The target is small ribosomal subunit protein uS19 from Leptospira biflexa serovar Patoc.

Target sequence: MARSLKKGPFIDDHLMKKITKLNSEGKKTPFKSWSRRSTIYPDMIGHTVMIHNGKAFVPVYVNENMIGHKLGEFAPTRTFKGHGGDKKVAKK

Starting antibody Fv, numbered sequentially along each chain: VH: EVQLVQSGAEVKKPGSSVKVSCKASGGTDDDYEDSWVRQAPGQGLEWMGVINAEYGGTNYAQKFQGRVTITADESTSTAYMELSSLRSEDTAVYYCARELLTEEHLAYWGQGTLVTVSS VL: NFMLTQPHSVSESPGKTVTISCTRSSGSIGLFDVQWYQQRPGSAPTTVIYEDKKRPSGVPDRFSGSIDSSSNSASLTISGLKTEDEADYYCQSYDGSPFDAVFGGGTKLTVL

Predicted complex (target, then binder):
């Protein structure tokens, strides 16, 4: 397989750059990211990423059990106030 | 280098709405977000909200929640800020400003748009 | 909810050094990055410091930023003052939720 085809799971460059910088500085300062689609890498463990859930940035503290998942999985886009799409509500 | 050019000055009556445009040119491949910041005459800077056009998401300052809508049209490289239920206190210069996601600061600013709200 | 408090004005002579403070009312100043913006009359703001102490390309090294955890404040220091430094200066940081940007009230620097 070509190296480009086996590069690894997707991660936005600006996210990896920010994580690399914080790690090199020994900092765990929370930061925001729009990158719901990025895969959680081991480099992110111990960081707090403020991920947009479609309405607001919510804190996502990264631990080892999250590696390989997408950041967006931990900031769901469905809001509590939305009754649409709820199967129990729709039966009424 | 990015240049941001805003629509012209507007005079509005209380209770109406205004929609200011911000057209980008000379862009780069870098990911970005656009903020809207206003400045009342003789006053300081006040952040209103942000949009990431590629993501399609927004975040609004609490003070403007429910009155401000920020949108973007990638096909024309133009962002918009609409403020409704205008009051005299909304008289200000409205700026669009762009942050590159690899650097956390507002690197590019539009020229500003004066919105005057008077009866 | 928090505020960034700056002095309303400061003044100093050309060639001297001035420090503009930015005090955070709640939460730690060191937890979130601080930016500093310069605004000359009739112009849009420009960045002079970001991420507490970094300078964008083209900003002279006589501009510096610092953080003081004991007073919960950030500072912009301008050494070797020039008449062209006369402007309004704004600090800016973030709240922790929902991560909104917040500007300080601004400081008018007069170079006498």
């Amino acid at each position: 397989m070509a190296r480009s085809l086996k590069k690894g799971p997707f991660i936005d460059d600006h996210l990896m750059k920010k994580i690399t910088k914080l790690n090199s500085e020994g900092k765990k300062t929370p930061f925001k990211s729009w990158s719901r689609r990025s895969t959680i890498y081991p480099d992110m463990i111990g960081h707090t990423v403020m991920i947009h859930n479609g309405k607001a940035f919510v804190p996502v503290y990264v631990n080892e059990n999250m590696i390989g998942h997408k950041l967006g999985e931990f900031a769901p886009t469905r809001t509590f106030k939305g009754h649409g799409g709820d199967k129990k509500v729709a039966k009424k | 280098e990015v240049q941001l050019v805003q629509s012209g000055a507007e005079v509005k009556k209380p209770g109406s709405s205004v929609k200011v445009s911000c057209k980008a040119s000379g862009g780069t491949d870098d990911d970005y977000e656009d903020s809207w910041v206003r400045q009342a005459p003789g006053q300081g800077l006040e952040w209103m909200g942000v949009i990431n056009a590629e993501y399609g998401g927004t975040n609004y300052a609490q003070k403007f929640q429910g009155r401000v809508t920020i949108t973007a049209d990638e096909s024309t490289s133009t962002a918009y800020m609409e403020l409704s239920s205008l009051r005299s206190e909304d008289t200000a210069v409205y700026y669009c400003a762009r942050e590159l996601l690899t650097e956390e600061h507002l690197a590019y600013w539009g020229q500003g748009t004066l919105v005057t709200v008077s009866s | 909810n928090f505020m960034l408090t700056q002095p309303h004005s400061v003044s100093e002579s050309p060639g001297k050094t001035v420090t503009i403070s930015c005090t955070r009312s709640s939460g730690s100043i060191g937890l979130f990055d601080v930016q500093w913006y310069q605004q000359r009359p009739g112009s849009a703001p420009t960045t002079v410091i970001y991420e507490d102490k970094k300078r964008p390309s083209g900003v002279p090294d006589r501009f510096s930023g610092s953080i003081d955890s004991s007073s919960n404040s950030a500072s912009l220091t301008i050494s070797g003052l020039k008449t062209e430094d006369e402007a309004d200066y704004y600090c800016q940081s973030y709240d922790g939720s929902p991560f909104d940007a917040v500007f300080g009230g601004g400081t008018k620097l007069t170079v006498l």

All structures and binding outcomes here come from prediction rather than measurement.

The first variant is heavy N52L + light F99I. Heavy Asn52 rests against target Trp34, and light Phe99 against target Phe31, Lys32, Met50 and Phe57. According to the prediction, the pair makes the binder far worse at holding the target. No reliable pose emerges, and the effects of the two edits cannot be separated.

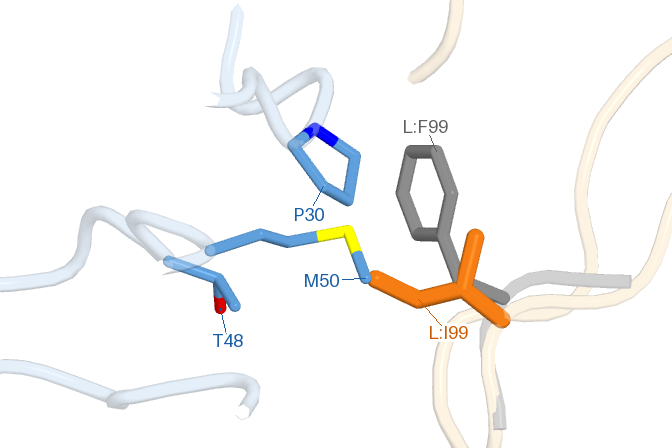
Light F99I near target Pro30, Thr48 and Met50 (blue), with the old side chain gray, the new one orange and the old binder overlaid on the new pose. Dashes in these pictures mark polar contacts in a single prediction; a bond that most other predictions lack is treated as absent in the text.

Light P98T replaces a CDR-L3 proline that grazes target Ala56 and Phe57. Following this edit, the target is predicted to be bound better, and the variant becomes the running best. Light Thr98 only brushes target Phe57, and contacts with target Pro30 and Lys27 are lost elsewhere, so the contacts do not explain the gain.

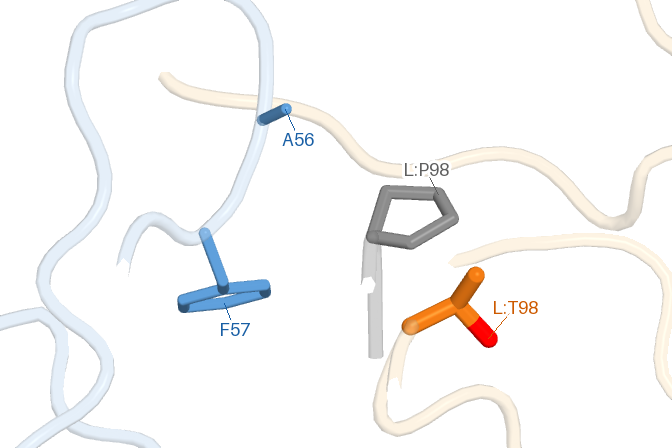
Light P98T beside target Ala56 and Phe57.

Light F99Q replaces the ring now lying against target Pro30, Phe31, Lys32 and Met50. The modelled interaction suffers greatly. Glutamine keeps most of these neighbours and hydrogen-bonds to the backbone of target Lys32, but the pose shifts. A polar amide probably suits this largely nonpolar patch poorly.

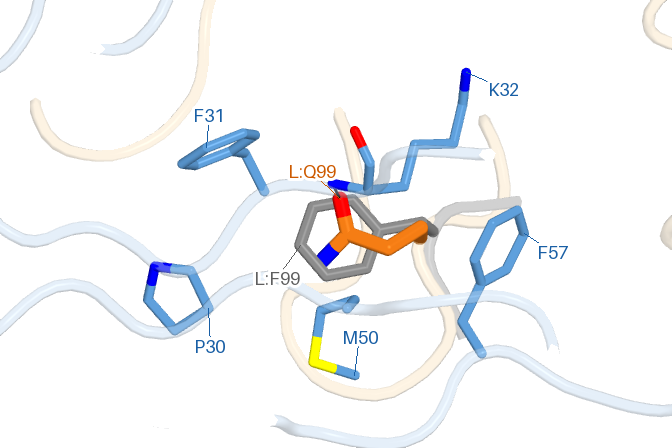
Light F99Q among target Pro30, Phe31, Lys32, Met50 and Phe57.

Heavy Y55N changes a CDR-H2 tyrosine that contacts target Trp34, Arg36 and His52 and hydrogen-bonds to that histidine's backbone. Compared with the running best, the variant shows a loss of predicted affinity. Asparagine retains only target Trp34 in a shifted pose, suggesting that the ring's reach and broad surface matter.

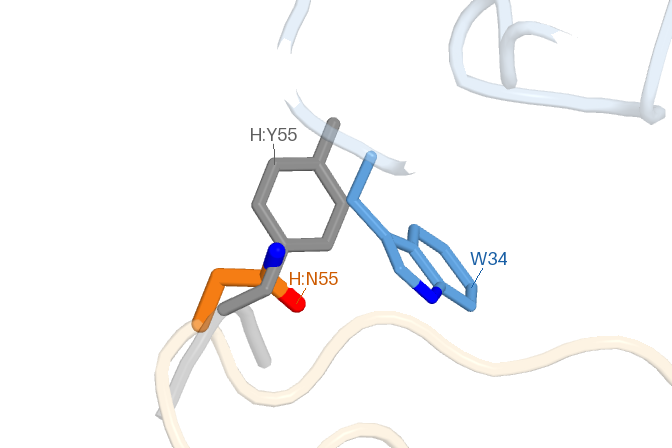
Heavy Y55N beside target Trp34, with the old binder overlaid on the new pose.

Heavy G57L + L101K alters a CDR-H2 glycine that skims target Trp34 and His52 and a CDR-H3 leucine that leans on target His14. The prediction makes this binder worse at holding the target. The pose moves, with heavy Leu57 meeting target Trp34 and His52, while heavy Lys101 scarcely reaches target Lys32 and Trp34. Placing a positive charge near a target lysine may be costly, though neither edit is tested alone.

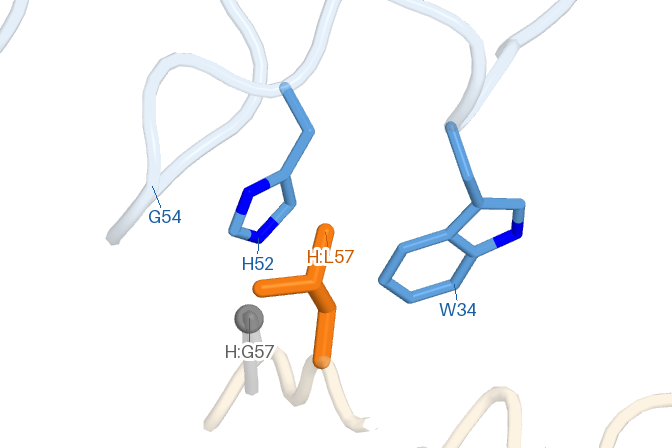
Heavy G57L near target Trp34, His52 and Gly54.

Heavy N52V replaces the CDR-H2 asparagine adjoining target Trp34. Following the edit, the target is expected to be bound worse than by the running best. Valine still touches the tryptophan, but heavy Asn59 leaves target Phe57 and light Asp33 loses a salt bridge to target Lys18. The small polar asparagine may help position the binder in a way that nonpolar contact alone does not.

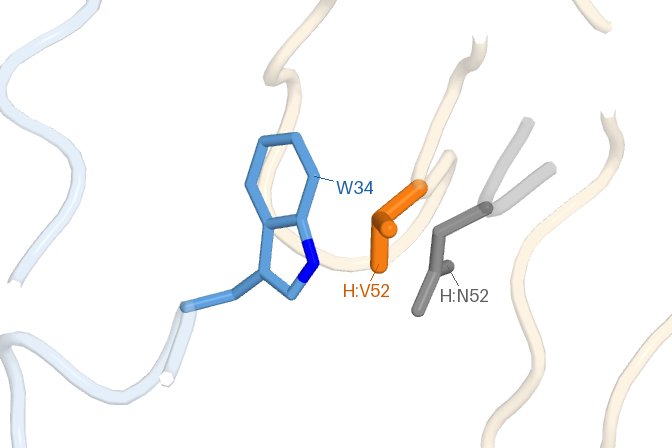
Heavy N52V beside target Trp34.

Heavy E104D + light S28K changes a CDR-H3 glutamate that lies along target Lys18 in a salt bridge, and a CDR-L1 serine with no lasting target contact. The computed interaction benefits, and both edits are carried forward. Heavy Asp104 keeps the bridge, while light Lys28 finds no stable partner. The pose shifts, adding hydrogen bonds from heavy Tyr55 to target His14 and from the heavy Thr102 backbone to target Lys21. The shorter acid may draw the loop closer, but neither edit can be credited individually.

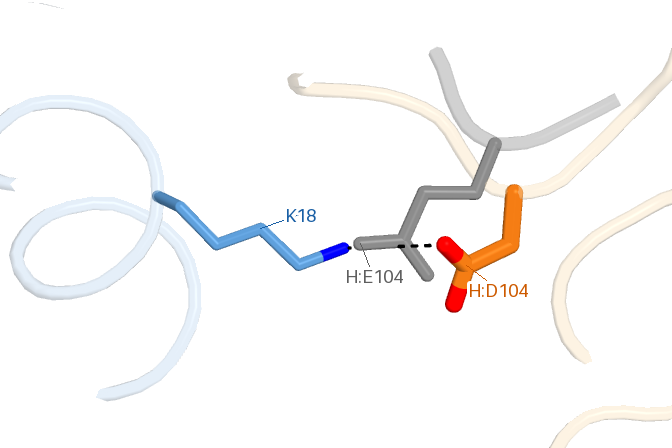
Heavy E104D beside target Lys18, with the old binder overlaid on the new pose.

Heavy E33D shortens a CDR-H1 glutamate that forms a salt bridge with target Lys32 and a hydrogen bond with target Trp34. Relative to the running best, the variant gains predicted affinity and takes its place. Aspartate preserves both bonds and also settles against the tryptophan, which suggests a closer fit with the same charge.

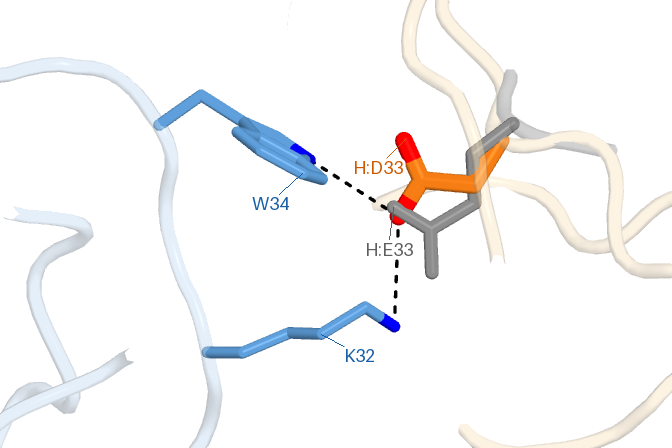
Heavy E33D beside target Lys32 and Trp34.

Light F32I replaces a CDR-L1 phenylalanine resting on target Pro30. By the prediction, the binder is about as good at holding the target, and the running best stands. Isoleucine covers the same proline, so this contact apparently does not need an aromatic ring.

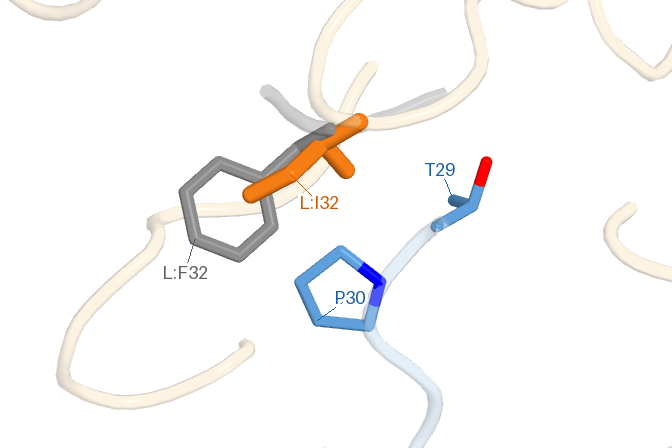
Light F32I near target Thr29 and Pro30.

Heavy D31V removes the charge of a CDR-H1 aspartate touching target His14. After this edit, the target is predicted to be bound about as well as by the running best, which is retained. Valine touches the histidine too, implying that the charge contributes little here.

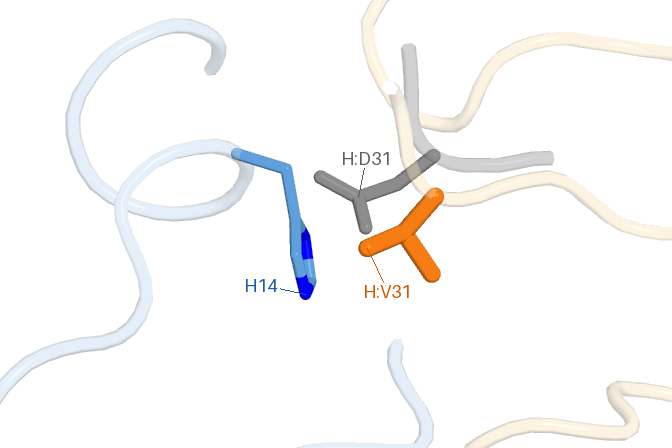
Heavy D31V beside target His14.

Heavy T58D alters a CDR-H2 threonine whose backbone hydrogen-bonds to target His52. The modelled interaction is essentially unaffected, and the edit is not kept. Aspartate makes the same bond, presumably because a main-chain contact depends little on the side chain.

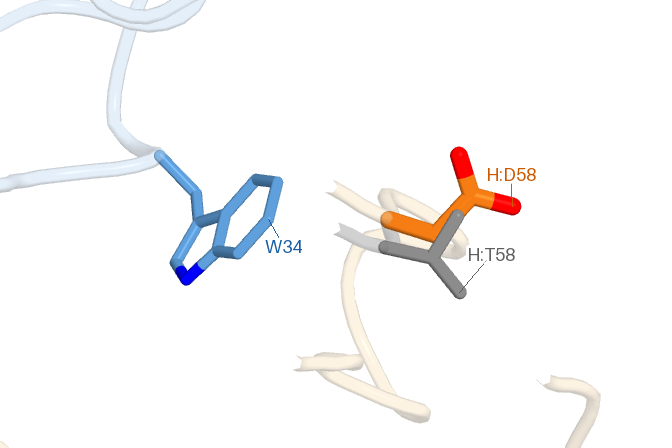
Heavy T58D near target Trp34.

Light D33Y + F99A replaces a CDR-L1 aspartate paired with target Lys27 and the ring against target Pro30, Phe31, Lys32 and Met50. Compared with the running best, the binder shows no clear change in computed affinity, and neither edit is adopted. Light Tyr33 spreads over target Leu22, Lys27 and Thr29 and hydrogen-bonds to target Glu25, while light Ala99 contacts target Lys32, Met50 and Phe57. Either the patch tolerates a small nonpolar residue or the tyrosine may be compensating for the missing ring.

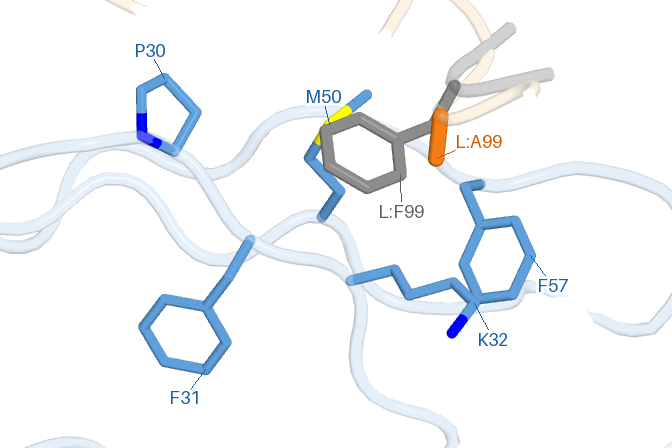
Light F99A among target Pro30, Phe31, Lys32, Met50 and Phe57.

Heavy D33W + N59F substitutes aromatics for the aspartate bonded to target Lys32 and Trp34 and a CDR-H2 asparagine against target His52 and Phe57. According to the prediction, the binder becomes far worse at holding the target. In an altered pose, heavy Trp33 meets target Lys32, Trp34 and Phe57, and heavy Phe59 meets target Met50 and Phe57. The added bulk probably cannot replace the lost salt bridge and hydrogen bond, although either edit could be responsible.

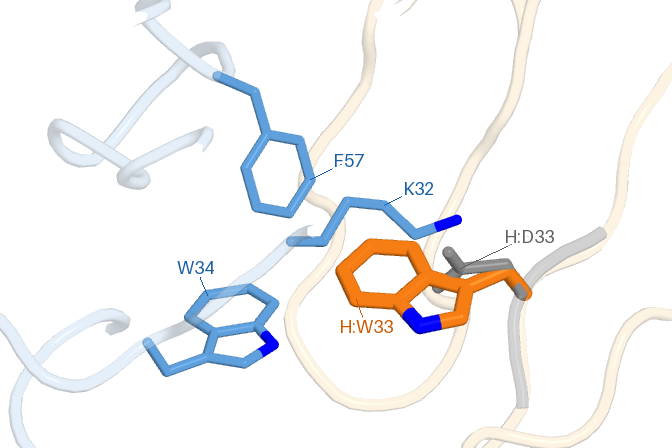
Heavy D33W near target Lys32, Trp34 and Phe57, with the old binder overlaid on the new pose.

Heavy N52R + light E51Y changes the asparagine on target Trp34 and a CDR-L2 glutamate that pairs with target Lys21 but sits near the like-charged target Glu25. Following these edits, the target is expected to be bound worse than by the running best. Heavy Arg52 reaches target His14 and Trp34, while heavy Asp33 and Val50 no longer pack against that tryptophan. Light Tyr51 touches target Lys27 and cannot form a salt bridge. Crowding, the missing charge pair or both may account for the result.

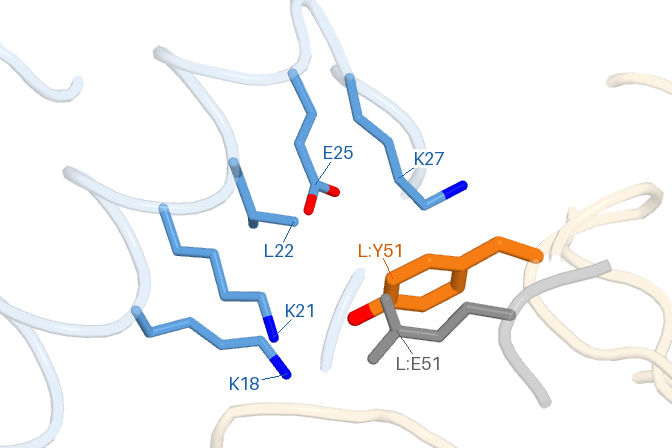
Light E51Y near target Lys18, Lys21, Leu22, Glu25 and Lys27.

Heavy N59Q + D104A lengthens the asparagine against target His52 and Phe57 and removes the acid paired with target Lys18. The predicted interaction is largely unaffected, leaving the running best in place. Heavy Gln59 hydrogen-bonds to target His52 and the backbone of target Phe57, whereas heavy Ala104 hardly reaches the lysine. The new bonds may offset the lost bridge, or the bridge may matter little.

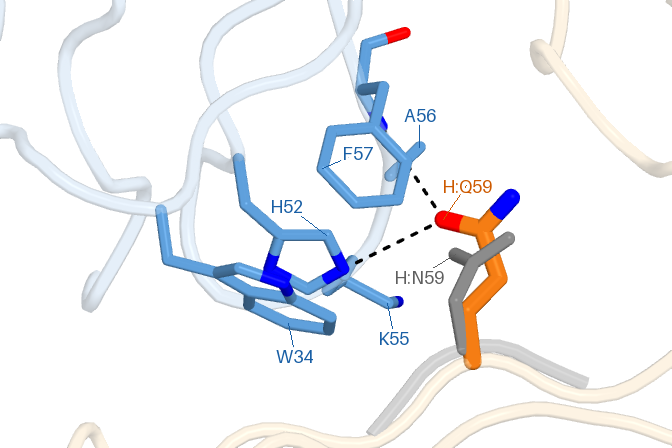
Heavy N59Q among target Trp34, His52, Lys55, Ala56 and Phe57.

The overall best design carries heavy E33D + E104D and light S28K + P98T, and is predicted to bind far better than the starting antibody.

Final sequence: VH: EVQLVQSGAEVKKPGSSVKVSCKASGGTDDDYDDSWVRQAPGQGLEWMGVINAEYGGTNYAQKFQGRVTITADESTSTAYMELSSLRSEDTAVYYCARELLTEDHLAYWGQGTLVTVSS VL: NFMLTQPHSVSESPGKTVTISCTRSSGKIGLFDVQWYQQRPGSAPTTVIYEDKKRPSGVPDRFSGSIDSSSNSASLTISGLKTEDEADYYCQSYDGSTFDAVFGGGTKLTVL

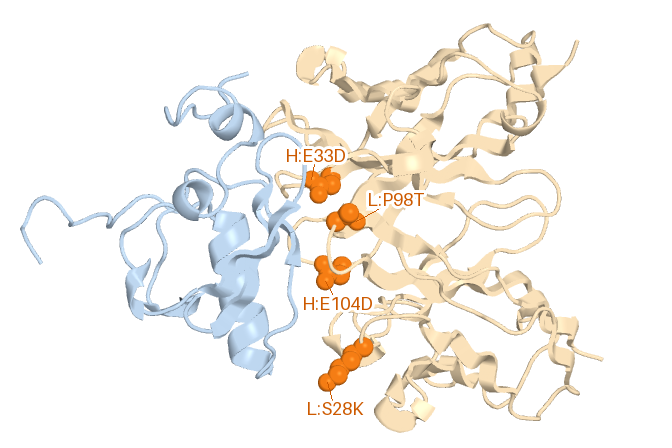
The final complex, with the target pale blue, the binder pale orange and the side chains that differ from the start as orange spheres.

The predictions favor a binder that fits closely around target Lys32 and Trp34. This calls for a short acid at heavy 33, asparagine at heavy 52 and tyrosine at heavy 55, which in the final model also hydrogen-bonds to target Asp12 and His14. The patch formed by target Pro30, Phe31 and Met50 suits phenylalanine at light 99, with alanine tolerated alongside light Tyr33, and threonine is preferred to proline at light 98.

Acids at heavy 54 and 104 and light 33 and 51 meet target Arg37, Lys18, Lys27 and Lys21, respectively, although none of these bridges is shown to be essential. Heavy 31, heavy 58 and light 32 accept substitutions that preserve their contacts. The predictions disfavor a polar amide at light 99, shrinking heavy Tyr55 to asparagine and a nonpolar residue at heavy 52. Less certainly, since the evidence comes from paired edits, they also disfavor bulky or positively charged additions around target Lys32 and Trp34.